# Reading an antibody interface on ribosomal protein L30

The starting design is an antibody Fv that sits across the helices of bacterial 50S ribosomal protein L30 and reaches onto a neighbouring strand.

Target sequence: MAEKTIRVRQTRSAIGQTKRQKDTLRALGLGRIGNSADHRADASTLGMLRAVAHLIQIEPQGAKG

Starting design: VH: QVQLVQSGAEVKKPGASVKVSCKASGYTFTGSVMNWMRQAPGQGLEWMGWIIINSRYITYADKFQGRVTFTLDTSISTAYMELSRLRSDDTAVYYCARKDPRIEAVDYWGQGTLVTVSS VL: DVVMTQSPLSLPVTLGQPASISCRSSQSLVRGKDDNYLHWYLQKPGQSPQLLIYLASNRASGVPDRFSGSGSGTDFTLKISRVEAEDVGVYYCMQDVLAPVTFGQGTKLEIK

Folding the sequences together gives this model.
Amino acid sequence: MAEKTIRVRQTRSAIGQTKRQKDTLRALGLGRIGNSADHRADASTLGMLRAVAHLIQIEPQGAKG
Amino acid sequence: QVQLVQSGAEVKKPGASVKVSCKASGYTFTGSVMNWMRQAPGQGLEWMGWIIINSRYITYADKFQGRVTFTLDTSISTAYMELSRLRSDDTAVYYCARKDPRIEAVDYWGQGTLVTVSS
Amino acid sequence: DVVMTQSPLSLPVTLGQPASISCRSSQSLVRGKDDNYLHWYLQKPGQSPQLLIYLASNRASGVPDRFSGSGSGTDFTLKISRVEAEDVGVYYCMQDVLAPVTFGQGTKLEIK
């Protein structure tokens, strides 16, 4: 199955979040408000996005910013 | 108190569509992920997909891709699941369930909505 | 997709005796160092599922301490130290480390 590229941006601070959630942000290439990264929307990435959904925004496909 | 209150039971004919609502209260609706599951009579649980509410980003289970649509009305903290082209094997109880970001688990389920598809 | 296999599927238990349910996954449920994204639910007759154990071993709020979870990687166990009448229902394991989210087949616990 072809996996689309998505851009993920951190919109809320990791301060006060669990170590698991901070590690998940780091695995996504994030860590500070405003950081963004492009990912293929594969099964593992989708699981990570769900885990930190409250701290991020998923932006339209293909944009680099 | 966290509550997820779903719309009432429905009886449909094959080929029709059904739209189930799930009204959330007692937590910040837009800061969470809403899952949809179903359970056919006497059977186990089946995941239909989720919506990441703040991003309106949806992942559908492959089995339902093309027949299911998740929508939101954030002004009333309500999520919707619509399933089209119903068949008899879509007879099931449909659940919404939220994920608690603190424990990183699905913890609260709606009461379920029975959808019966019969000719 | 991660296949979740429960054993046994039917579990008759004498009131007051221990019970044990196994869940095996086709892939590791670990993310990060040691976090196992395996959760256990009880669906009592006529009710919605309720969370019992999250992240393999943590009891959810209000769950009695006779329930415990253990295991890691691909092999997990739910134990009830002394079964009570209110424990009757179907137990499901569930993983949400990888999309799609998947459940075990369920284990029906009954008092014999």

All structures and binding outcomes here are computed predictions, not measurements. HC and LC mark the antibody's heavy and light chains, each numbered sequentially; residues without a chain label belong to the target.

The target's Arg50 is surrounded by HC Val33, HC Asn35, HC Trp50 and HC Lys99, and forms a salt bridge with LC Asp96. CDR-H2 covers a hydrophobic patch of Ile6, Leu46, Leu49 and Ile58 and hydrogen-bonds to nearby backbone. HC Glu104 pairs with Arg20, while LC Ala99 and Ala43 bond backbone to backbone. This design is the first baseline, and each trial modifies the baseline of the moment.

## Trial 1

Problem: What do HC W50Y, S55D and I103R do together with LC Y37R?

Solution: Predicted affinity falls sharply, and the baseline stays. No reliable pose emerges, so contacts cannot explain the loss. The mutations may disturb HC Trp50's packing against Leu46 and Arg50, or HC Ser55's hydrogen bond to the Ile58 backbone.

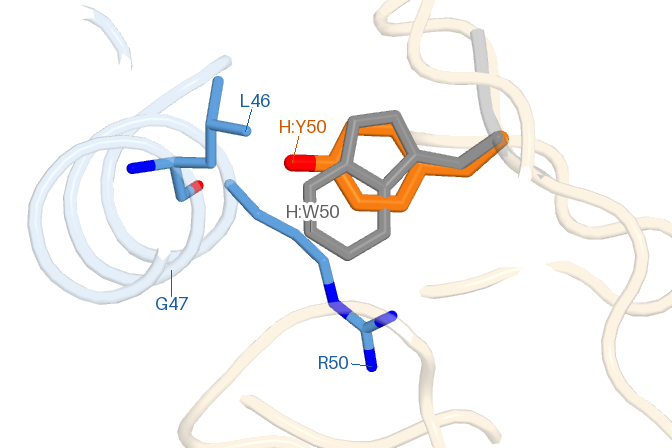
HC W50Y is overlaid on the baseline pose, with the old side chain gray, the new one orange, and target Leu46, Gly47 and Arg50 blue. The close-ups each come from a single predicted structure, whose polar contacts are dashed; the discussion ignores those that don't recur across predictions.

## Trial 2

Problem: How does the design fare with HC G31A, HC N54H and LC L55F?

Solution: It comes out ahead in the prediction and becomes the baseline. HC His54 gives up bonds to the Ala53 and Ile56 backbone but adds packing and side-chain hydrogen bonding with Gln57. HC Ala31 only grazes the target's His54, and LC Phe55 keeps the contact with Arg20. HC Glu104 and LC Tyr37 also gain packing on Arg20, though no single mutation can be credited.

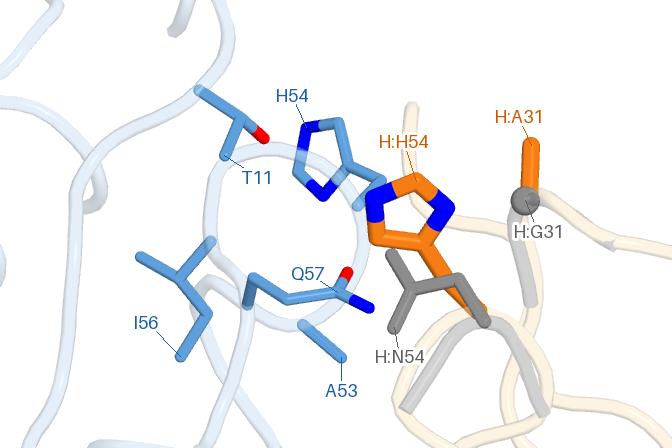
HC N54H and G31A appear with target Ala53, His54, Ile56 and Gln57.

## Trial 3

Problem: What happens with HC V106Y alone?

Solution: It is predicted to be strongly deleterious and is dropped. Valine hardly reaches Arg50, whereas tyrosine packs and hydrogen-bonds there. However, HC Asn35 loses its bond to Arg50, and HC His54 its backbone bond to Gln57. The large ring probably crowds an already occupied site.

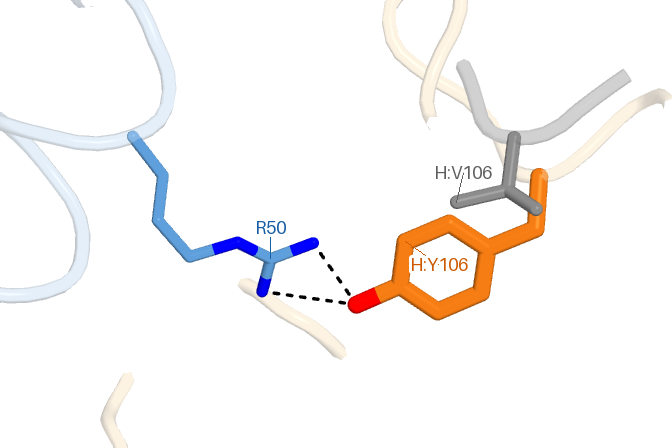
HC V106Y is shown beside target Arg50.

## Trial 4

Problem: What follows from combining HC E104W with LC A99L and V101W?

Solution: The variant is predicted to bind far more weakly and is set aside. It has no dependable pose to inspect. Tryptophan cannot reproduce HC Glu104's salt bridge to Arg20, a plausible cost, but added LC bulk near Leu46 and Arg50 could also matter.

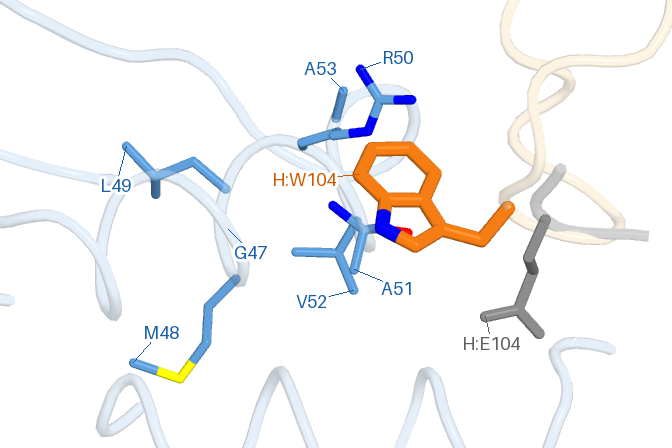
HC E104W is laid onto the baseline pose, with target Gly47 through Ala53 drawn.

## Trial 5

Problem: How do HC W50I and Y57D affect the design?

Solution: Predicted affinity is much lower, so neither is kept. The variant cannot be placed with confidence. In the baseline, both aromatic rings touch Leu46, with HC Tyr57 also covering Ile6 and Ile58. A smaller side chain and a carboxylate presumably suit this oily surface poorly.

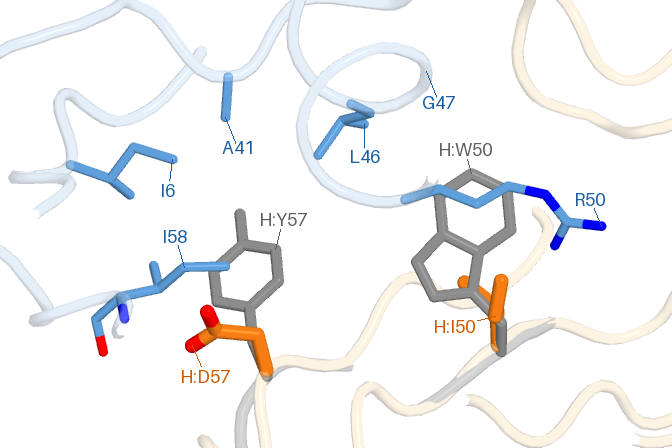
HC Y57D and W50I are superimposed on the baseline pose near target Ile6, Leu46, Arg50 and Ile58.

## Trial 6

Problem: What does HC K99V do on its own?

Solution: It is predicted to be beneficial and joins the baseline. Valine still packs against Arg50, although lysine's hydrogen bond to that residue's backbone disappears. HC Val33 and HC Glu104 gain contact with Arg50, while HC Asn35 loses its bond there. Removing a positive charge beside the arginine likely outweighs the lost bonds.

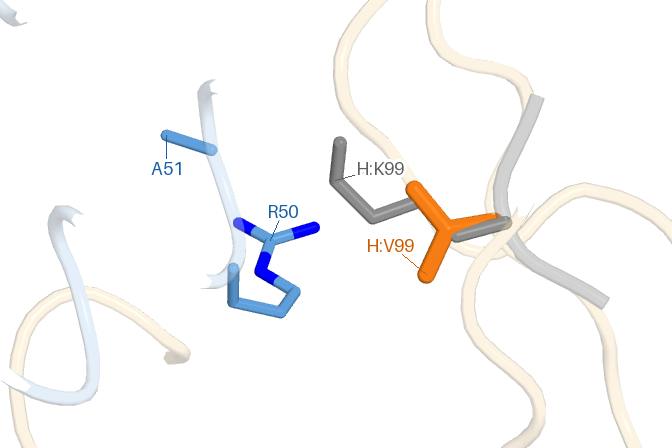
HC K99V is shown with target Arg50 and Ala51.

## Trial 7

Problem: Where do HC V99L, HC I103L and LC A99R leave the design?

Solution: It lands far behind in the prediction, and the baseline holds. The leucines contact the target much as their predecessors do. LC Arg99 touches Ala43 but loses alanine's backbone bond to it and the packing on Leu46. That makes the long, charged arginine the main suspect, though it is not tested alone.

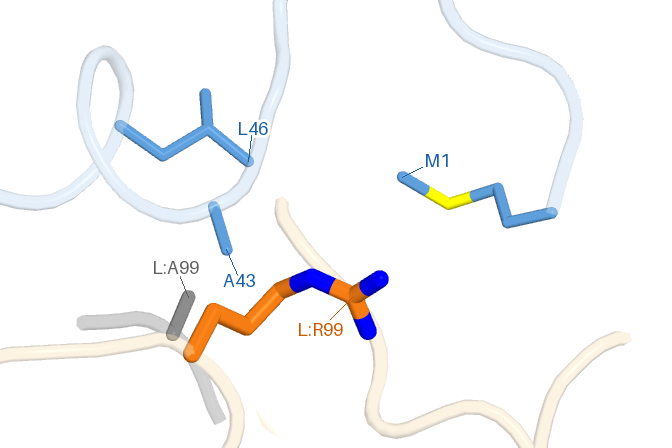
LC A99R appears with target Met1, Ala43 and Leu46.

## Trial 8

Problem: What is the effect of HC Y57F with HC P101M?

Solution: Predicted affinity rises, and both carry forward. HC Phe57 retains Ile6, Leu46 and Ile58 and also reaches Leu49, so shedding the hydroxyl may let the ring settle into the patch. HC Met101, like proline, bonds to Gln21 through its backbone and rests against the target's His54. Their contributions cannot be separated.

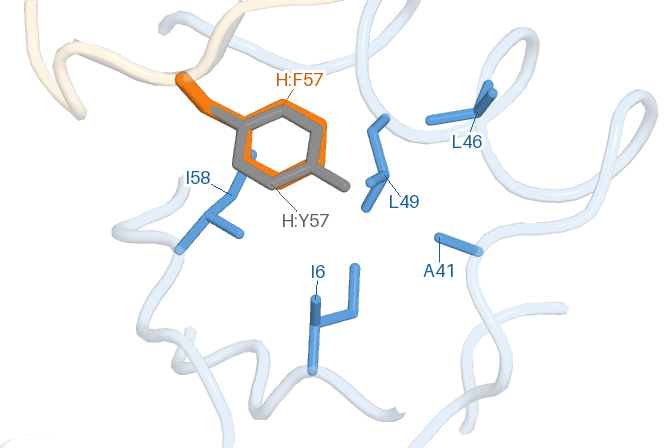
HC Y57F is shown among target Ile6, Leu46, Leu49 and Ile58.

## Trial 9

Problem: What comes of HC A31L and H54N alongside LC F55L and A99V?

Solution: The variant is predicted to bind more tightly and becomes the baseline. HC Leu31 reaches Arg12, and the restored HC Asn54 again bonds to the Ala53 and Ile56 backbone. LC Leu55 stays against Arg20, and LC Val99 preserves the Ala43 bond and Leu46 packing. Elsewhere, HC Arg102 gains a hydrogen bond to Arg20 and LC Arg31 to Gly47, while LC Asp35 loses a salt bridge with Arg20. The gain belongs to the set as a whole.

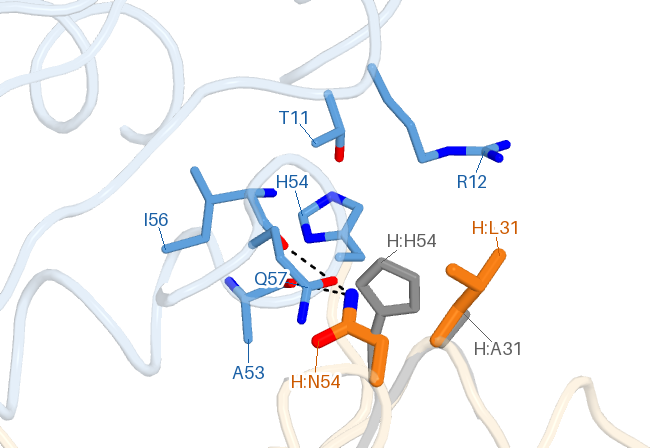
HC H54N and A31L appear with target Arg12, Ala53, Ile56 and Gln57.

## Trial 10

Problem: How does the interface respond to HC F57I and LC V99I?

Solution: Predicted affinity drops steeply, and both are discarded. HC Ile57 holds only Ile58, letting go of Ile6 and Leu46. LC Ile99 still packs but loses the Ala43 backbone bond, and CDR-H2 bonds to Gln57 and Ile58 vanish. Hydrophobicity alone seems insufficient without a matching shape.

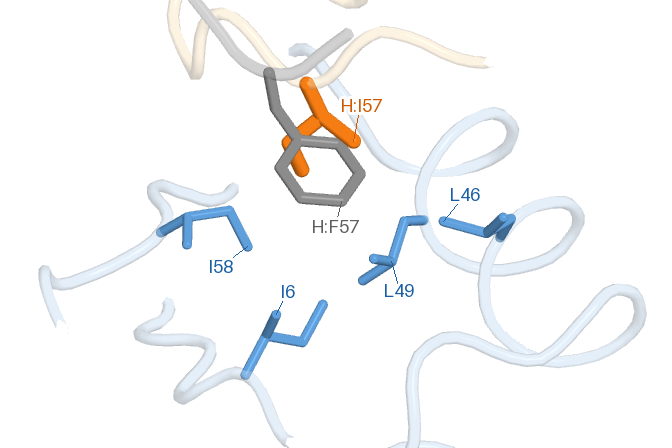
HC F57I is shown with target Ile6, Leu46, Leu49 and Ile58.

## Trial 11

Problem: What changes with the single mutation HC E104M?

Solution: Binding is predicted to be much weaker, so glutamate stays. Methionine lies against Arg20 and Gln21 and bonds to Arg50 through its backbone, but the Arg20 salt bridge is gone, as is HC Arg102's bond there. This isolated change suggests that charge pairing is worth more here than extra packing.

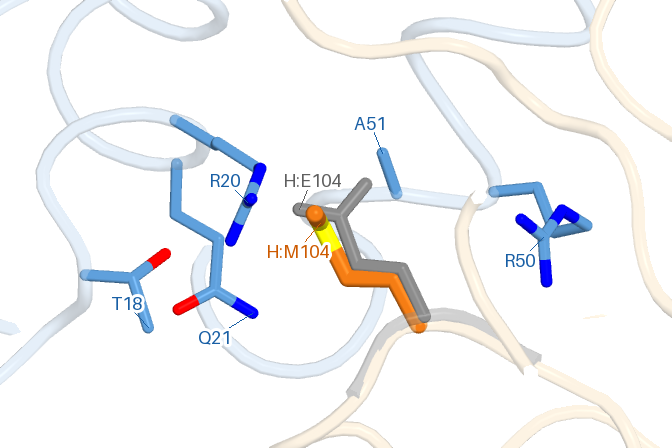
HC E104M appears with target Thr18, Arg20, Gln21 and Arg50.

## Trial 12

Problem: What results from HC F57I, V99Y and M101H plus LC R31Y?

Solution: The set is predicted to be highly deleterious and is not adopted. The pose shifts, and LC Tyr31 meets Arg20 and Asp23 where arginine meets Gly47 and Met48. HC Tyr99 still touches Arg50, and HC His101 adds a bond to that residue's backbone. As in trial 10, HC Ile57 keeps only Ile58 and the bonds to Gln57 and Ile58 break, which implicates this shared mutation without isolating it.

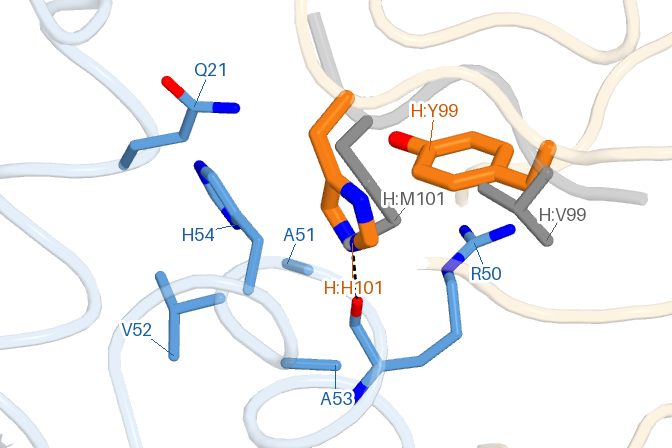
HC M101H and V99Y are shown with target Gln21, Arg50, Ala51 and His54.

## Trial 13

Problem: How do HC L31M and I103W compare with the baseline?

Solution: They are predicted to be roughly neutral, and the baseline stands. HC Met31 keeps Arg12 and adds the target's His54. HC Trp103, like isoleucine, merely brushes Arg20, so its bulk apparently stays outside the main interface.

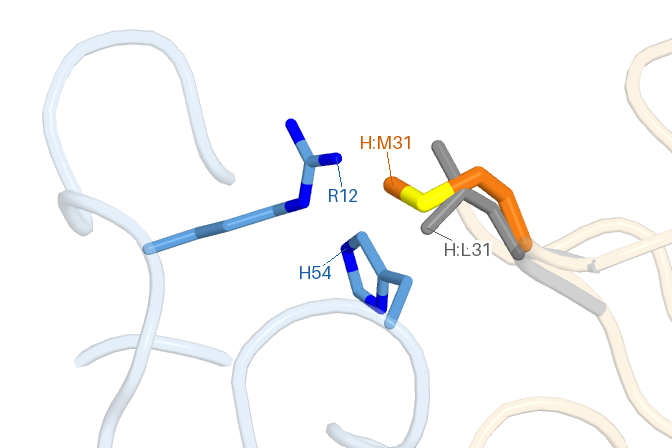
HC L31M appears beside target Arg12 and His54.

## Trial 14

Problem: What happens when HC I103M accompanies LC L55R?

Solution: Predicted affinity is about the same, and neither is retained. HC Met103 trades a marginal touch on Arg20 for no lasting contact. LC Arg55 packs against Arg20 as leucine does, despite the like charge. Nearby acidic residues or solvent may soften the repulsion.

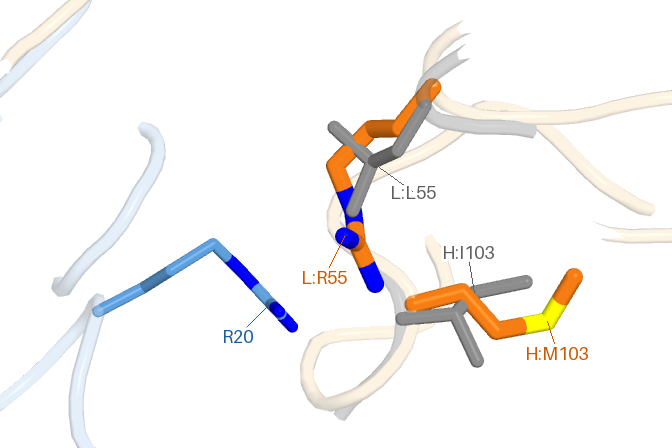
LC L55R and HC I103M are shown with target Arg20.

## Trial 15

Problem: What does HC L31G do by itself?

Solution: It comes out about level in the prediction, and leucine remains. Glycine loses the Arg12 packing and only skims the target's His54, which suggests that the Arg12 contact contributes little.

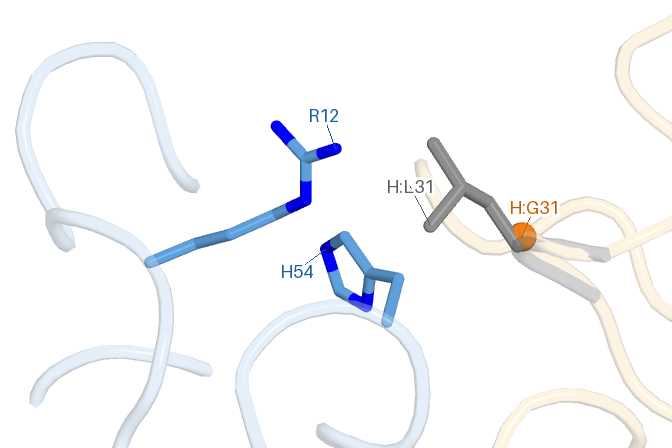
HC L31G appears with target Arg12 and His54.

## Trial 16

Problem: How does the pair HC S55M and LC V97G perform?

Solution: Predicted affinity is lower, and the baseline is unchanged. HC Met55 spreads over Ile56, Gln57 and Ile58 but lacks serine's bond to the Ile58 backbone, and HC Asn54 loses its bonds to Ile56 and Gln57. LC position 97 stays marginal either way, so the lost strand bonds are the likelier cause.

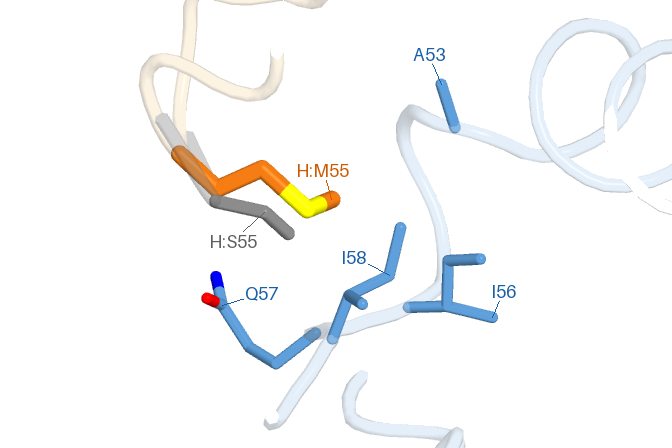
HC S55M is shown with target Ala53, Ile56, Gln57 and Ile58.

## What the predictions favor

The best design comes from trial 9 and is predicted to bind far more tightly than the start, with a confidently modelled interface. Its net mutations are HC G31L, Y57F, K99V and P101M, plus LC A99V.

Final design: VH: QVQLVQSGAEVKKPGASVKVSCKASGYTFTLSVMNWMRQAPGQGLEWMGWIIINSRFITYADKFQGRVTFTLDTSISTAYMELSRLRSDDTAVYYCARVDMRIEAVDYWGQGTLVTVSS VL: DVVMTQSPLSLPVTLGQPASISCRSSQSLVRGKDDNYLHWYLQKPGQSPQLLIYLASNRASGVPDRFSGSGSGTDFTLKISRVEAEDVGVYYCMQDVLVPVTFGQGTKLEIK

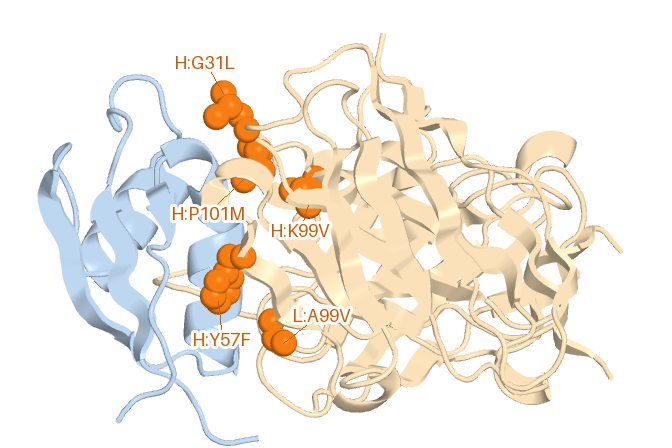
The final complex shows the target in pale blue and the binder in pale orange, with side chains that differ from the start as orange spheres.

Around Arg50, the predictions favor a compact, uncharged valine at HC 99, alongside the retained HC Trp50 and LC Asp96. At Arg20, they favor an acidic partner, HC Glu104. The hydrophobic patch appears to want an aromatic ring at HC 57, and the adjoining backbone suits small hydrogen-bonding side chains such as HC Asn54 and HC Ser55. Alanine or valine at LC 99 preserves the bond to Ala43. HC 31, HC 103 and LC 55 look more permissive.

The clearest changes to avoid are removing the acid at HC 104 and placing tyrosine at HC 106. Combined mutations also argue against replacing the tryptophan at HC 50, losing the ring at HC 57, or going larger than valine at LC 99.